Editing a minibinder against a tick lipocalin

The target is a lipocalin from Rhipicephalinae ticks: MGELGPPGGPMKLDRKVYDAAGVIKMISTFNYLVFISDSENNTVFECTSAKRLYVDPEALSATYLWMFPITGREVLLRIHDGGPPGIVQFEMYKDDLPREAIVYYTNYENCAIIQADIHGEQCILWTNDKVEKAVPRDCVDYFVDSCGVIAPAHSRDLCPDY

The starting binder has 88 residues: SEEFKKEAVEVLKKAIEILESGKNDKASTSEFIKLMIQLNELIQENPSSKTAEYIEMLISVLQNLQDGTPPEELIKMLEDFIEAIESN

Modelled complex:
Amino acid sequence: MGELGPPGGPMKLDRKVYDAAGVIKMISTFNYLVFISDSENNTVFECTSAKRLYVDPEALSATYLWMFPITGREVLLRIHDGGPPGIVQFEMYKDDLPREAIVYYTNYENCAIIQADIHGEQCILWTNDKVEKAVPRDCVDYFVDSCGVIAPAHSRDLCPDY
Amino acid sequence: SEEFKKEAVEVLKKAIEILESGKNDKASTSEFIKLMIQLNELIQENPSSKTAEYIEMLISVLQNLQDGTPPEELIKMLEDFIEAIESN
């Protein structure tokens, strides 16, 4: 952890673990998130965004509306603390069982990197809409390191309005 | 609060008009969702003892839309929402 990385290789980044307080801070911070890229170059999630409808800090939970403008669909997404540090639980359907997601990184400001099993294992870089065209370096570096990819692959420049 | 009621009811009536039109294309669905987001913002900006109830009603409408509930039932849900707002 405090070691110098090899010359010319990826930076070794400190890993953080996000406990319950970190989870509530994350869901309280992000009123609106846009999909930037994923580890699989999966087109299913292109142009999607998530708007927070409600946060319940005492229940450590939030409800997001996940919008898919290419198909004109939407999905309610419930996120809550998963118990173990770094784990959140989510569900996409009324009677669906909770699934787990891993929070690899958030700066509690403009990005989050989250791995979840949605259409296969997906490691996703999310940002707010303020930085979607100029993603901060820390967000990119953690995405590359956490998701094992070279660089974000997707662009929102041609996304349809929802 | 009276301003909230007026604005929220107007948003709900516009949403009902979309459902009554019979249109279910992408543009109509997108406009319906924008109205629900607008309603959510109005509720959050005007907290009251009824806030949790209104949020639950809003989420129920969106869940039913996602589940393919017929427009007539969605309209009834929106009419019940209006009644809940106007009765407070």

Binder helices 2 and 3 lie across target strands carrying Lys51 to Tyr54, Thr63 to Met67 and Gly72 to Leu76, and reach nearby loops and the terminal Tyr162. Nothing here is measured: the structures are predicted, and each outcome comes from comparing modelled interfaces. Every mutant is made from the baseline, the best design so far.

1. Binder Gln66 rests on target Val75 and hydrogen-bonds to the backbone of Leu76 and Met92. What does p.Gln66Ile do? Computed binding goes up sharply, making this the baseline. Ile66 packs against target Glu74 and Leu76, and binder Ile59 gains contact with target Tyr93. Nonpolar packing seems worth more here than the hydrogen bonds.

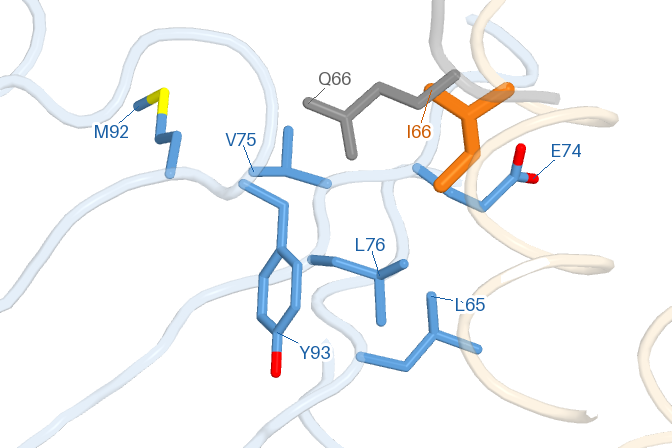
The site of p.Gln66Ile, with the old side chain gray, the new one orange and target residues, including Glu74 and Leu76, blue. In every panel, a dashed line is a polar contact in that particular model; the text follows the consensus of the predictions, so the two can differ.

2. Binder Asn40 touches target Leu53 and hydrogen-bonds to its backbone. How does p.Asn40Trp fare? It ranks far lower. No reliable pose emerges, perhaps because the large indole ring lacks room.

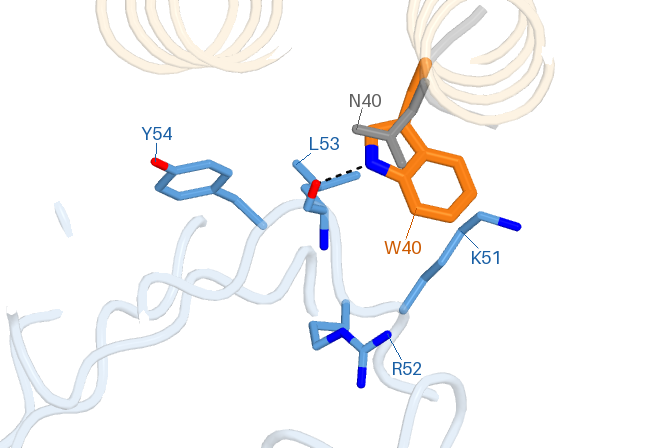
The edit p.Asn40Trp beside target Lys51 to Tyr54.

3. Binder Ile33 lies against target Glu74, and Gln63 against target Leu76. What follows from p.Ile33Met with p.Gln63Val? The predicted effect is strongly negative. Met33 adds target Leu65 and Val63 trades Leu76 for Tyr93, while binder Ile59 loses target Thr63 and Tyr93. That loss may matter, but neither edit can be singled out.

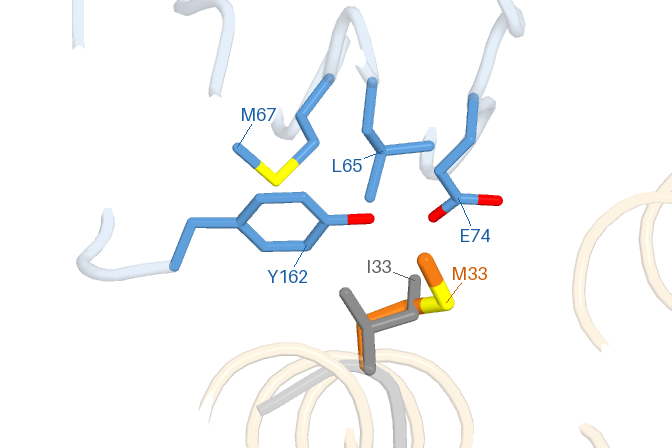
The edit p.Ile33Met near target Leu65, Met67 and Glu74.

4. What if the same Ile33, next to target Glu74, turns polar through p.Ile33Asn? The mutant scores far below the baseline. Asn33 hydrogen-bonds to Glu74, but the pose shifts and packing on target Tyr162 and Tyr93 is reduced. Isoleucine's nonpolar bulk may help seat the helix.

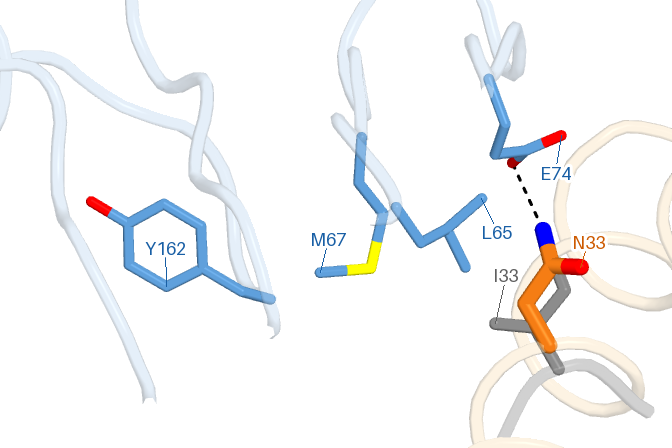
The edit p.Ile33Asn with target Glu74 and Tyr162.

5. Binder Ile59 packs against target Thr63 and Tyr93. What comes of p.Ile59Tyr? Computed binding goes down steeply, and the binder's placement becomes uncertain. An aromatic ring is probably too large for this spot.

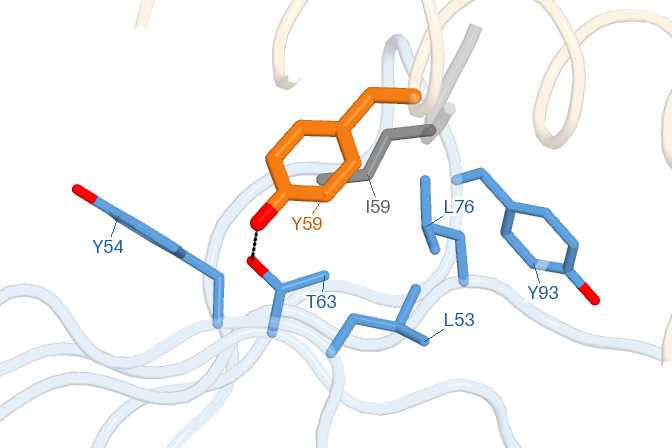
The edit p.Ile59Tyr among target Thr63, Leu76 and Tyr93.

6. Binder Ser30 and Lys34 both touch target Tyr162, and Lys34 hydrogen-bonds to its backbone. Where does p.Ser30Ile with p.Lys34Asn rank? It ranks lower. Ile30 still meets Tyr162, but Asn34 only grazes it. Losing lysine's reach and charge near the target's terminal carboxylate could be responsible, though the edits are not separated.

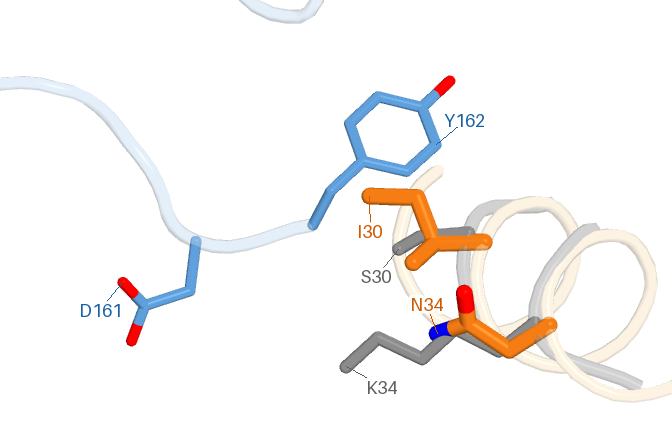
The edits p.Ser30Ile and p.Lys34Asn beside target Asp161 and Tyr162.

7. Binder Ile66 spans target Glu74 and Leu76. What happens with p.Ile66Val, one carbon smaller? The predicted effect is large and negative. Val66 keeps Glu74 but loses Leu76, suggesting that the extra reach matters.

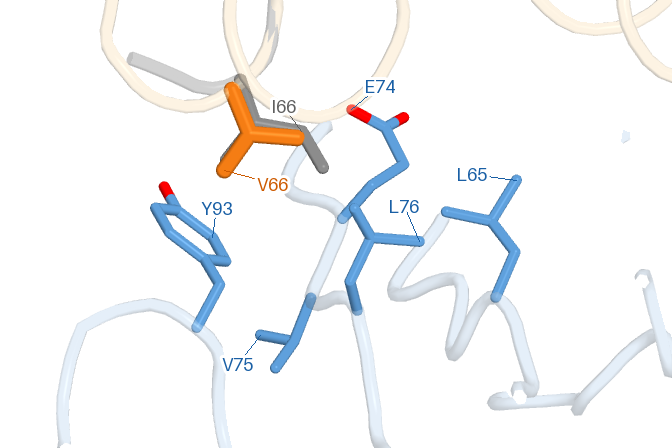
The edit p.Ile66Val near target Glu74, Val75 and Leu76.

8. Binder Asn40 still has its contact and hydrogen bond with target Leu53. How does p.Asn40Met compare? It scores below the baseline. Met40 touches Leu53 and Tyr54 without the hydrogen bond, while binder Lys34 loses packing on target Tyr162 and Ile59 on target Thr63. A longer side chain may nudge other contacts apart.

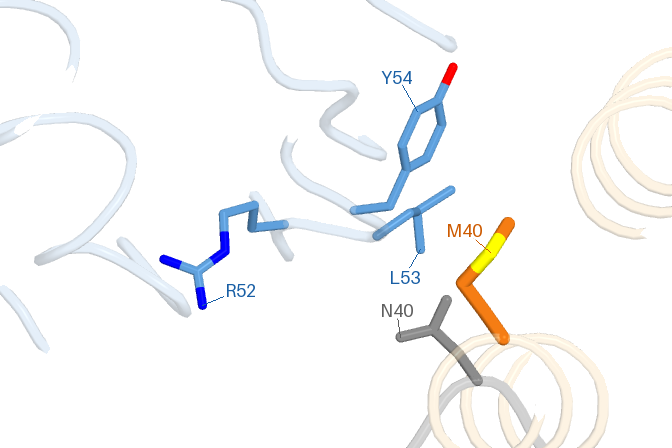
The edit p.Asn40Met alongside target Arg52, Leu53 and Tyr54.

9. Binder Lys26 hydrogen-bonds to the backbone of target Pro69 and Ile70. What is the effect of p.Lys26Arg? Computed binding goes up, and the edit joins the baseline. Arg26 instead lies against target Gly72, hydrogen-bonds to its backbone and forms a salt bridge with Glu74. Its broad guanidinium group likely helps by serving both partners at once.

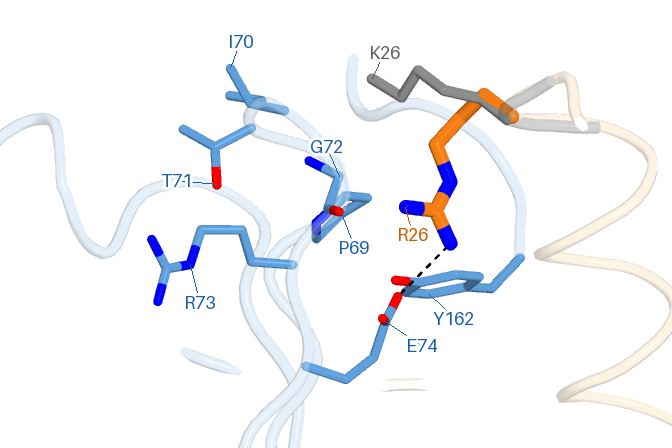
The edit p.Lys26Arg with target Pro69 to Glu74.

10. What does p.Ile59Ala do where the binder meets target Thr63 and Tyr93? The mutant ranks much lower. Ala59 loses both and only brushes target Leu76, presumably leaving a gap.

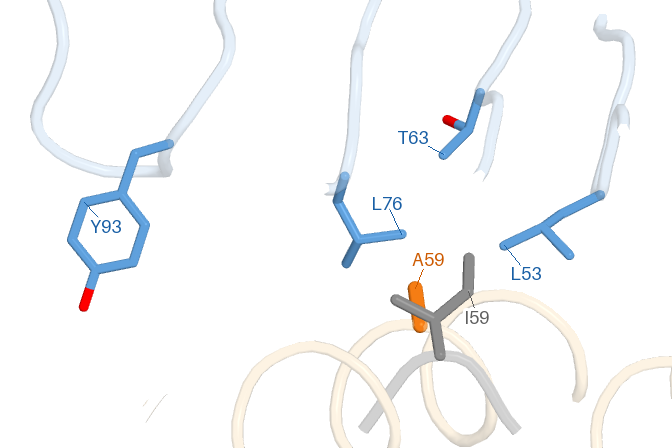
The edit p.Ile59Ala near target Thr63, Leu76 and Tyr93.

11. Binder Gln44 hydrogen-bonds to the backbone of target Leu53, and Ile66 covers target Glu74 and Leu76. How do p.Gln44Val and p.Ile66Asn fare together? Computed binding drops a long way. Val44 hardly reaches Leu53, and Asn66 hydrogen-bonds to the Glu74 backbone but leaves Leu76. That echoes the valine mutant at 66, although either edit could contribute.

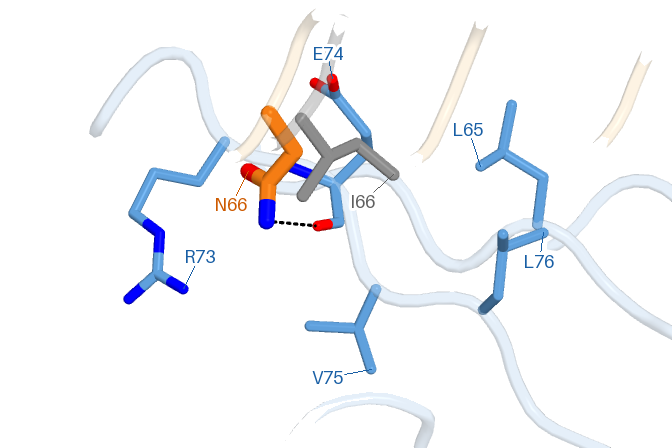
The edit p.Ile66Asn beside target Glu74 and Leu76.

12. Binder Ile66 touches acidic Glu74 as well as Leu76 on the target. What does p.Ile66Lys bring? The predicted effect is strongly negative, with no dependable pose to inspect. A charged side chain plausibly suits the leucine surface poorly, even with an acid nearby.

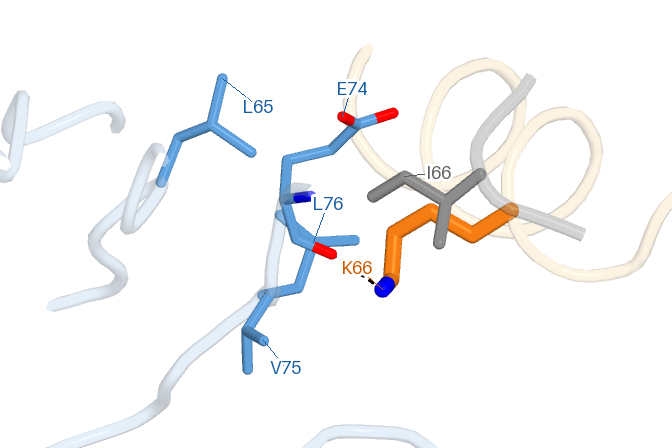
The edit p.Ile66Lys near target Leu65, Glu74 and Leu76.

13. Binder Gln44 bonds to the backbone of target Leu53, and Ile55 rests on target Tyr54. What about p.Gln44Ser with p.Ile55Met? The pair scores above the baseline and is carried forward. Ser44 has no lasting target contact, Met55 stays on Tyr54, and binder Asn40 gains a hydrogen bond to target Lys51. Flexible methionine may fit the ring better, but neither edit is tested alone.

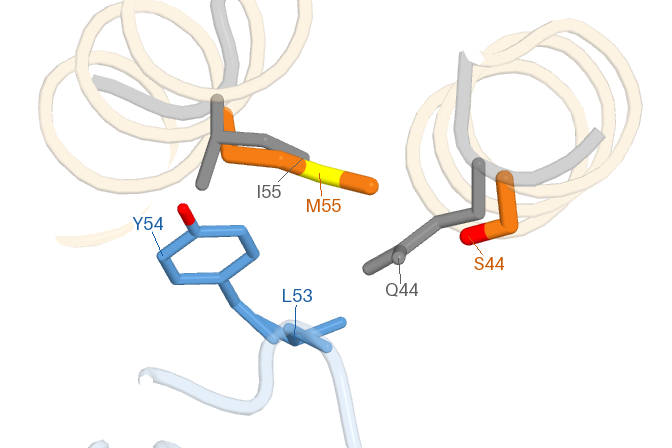
The edits p.Ile55Met and p.Gln44Ser with target Leu53 and Tyr54.

14. Binder Ile59 remains against target Thr63 and Tyr93. How does its isomer do, in p.Ile59Leu? It ranks lower. Leu59 keeps both and adds target Leu53 and Leu76, yet binder Ile37 loses target Met67 and Asn40 loses target Lys51. The different branching may disturb the neighboring helix's fit.

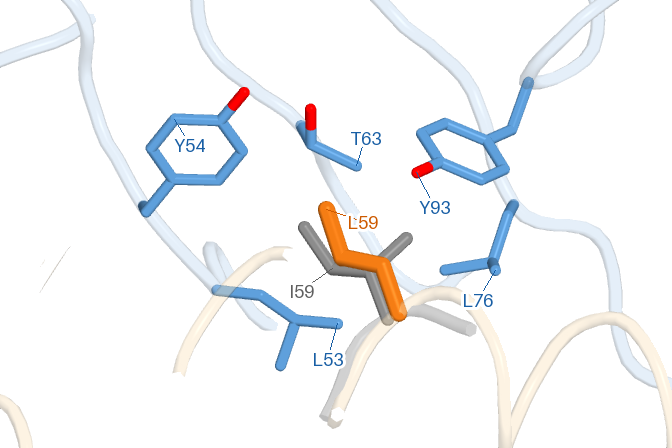
The edit p.Ile59Leu among target Leu53, Thr63, Leu76 and Tyr93.

15. Binder Asn40 now hydrogen-bonds to target Lys51 and the Leu53 backbone. What changes with p.Asn40Ala? Computed binding stays about level, and the baseline is kept. Ala40 still touches Leu53 but makes neither bond; binder Leu62 gains target Leu76 while Ile37 loses target Met67. Given the tryptophan and methionine results, small size seems more important here than hydrogen bonding.

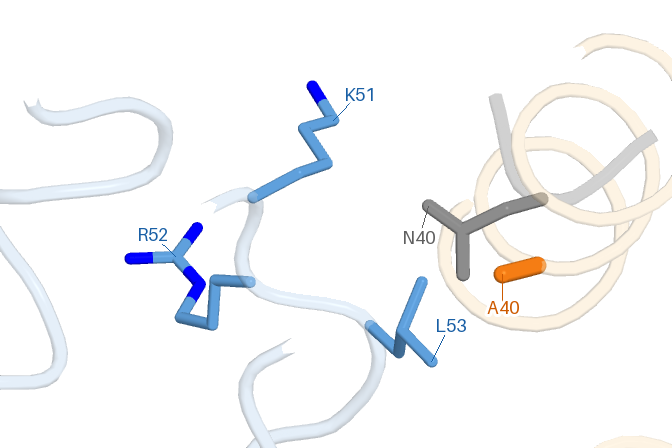
The edit p.Asn40Ala beside target Lys51, Arg52 and Leu53.

The best design is mutant 13, carrying p.Lys26Arg, p.Gln44Ser, p.Ile55Met and p.Gln66Ile. It ranks far higher than the start, with a confidently predicted interface: SEEFKKEAVEVLKKAIEILESGKNDRASTSEFIKLMIQLNELISENPSSKTAEYMEMLISVLQNLIDGTPPEELIKMLEDFIEAIESN

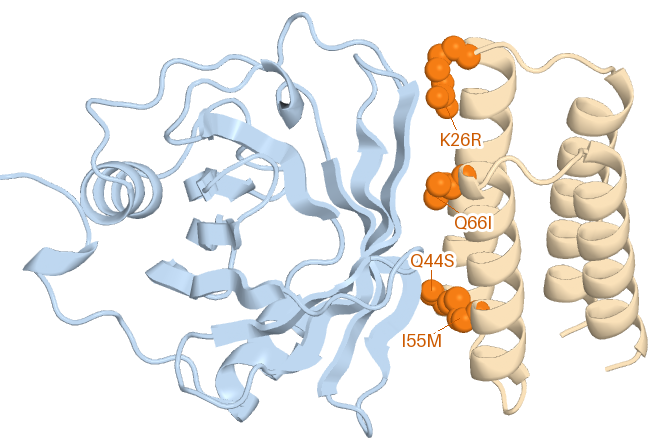
The final complex, with the target pale blue, the binder pale orange and side chains that differ from the start as orange spheres.

The predictions favor closely fitted nonpolar side chains on binder helix 3: isoleucine at 66 over target Glu74 and Leu76, and isoleucine at 59 against target Thr63 and Tyr93. Methionine at 55 on target Tyr54 is favored together with serine at 44. On helix 2, they favor arginine at 26 for target Gly72 and Glu74, isoleucine at 33, and a small residue at 40 beside target Leu53.

Binder Lys34 on target Tyr162 and Gln63 on target Leu76 look worth keeping, though each is changed only in a pair. Binder Ile37 on target Met67 and a salt bridge from binder Asp67 to target Lys94 complete the modelled interface but are never edited.

The predictions argue against bulk at 40, larger, smaller or differently branched residues at 59, shorter or polar ones at 66, and asparagine at 33. An added hydrogen bond or contact tends not to pay when it costs packing elsewhere.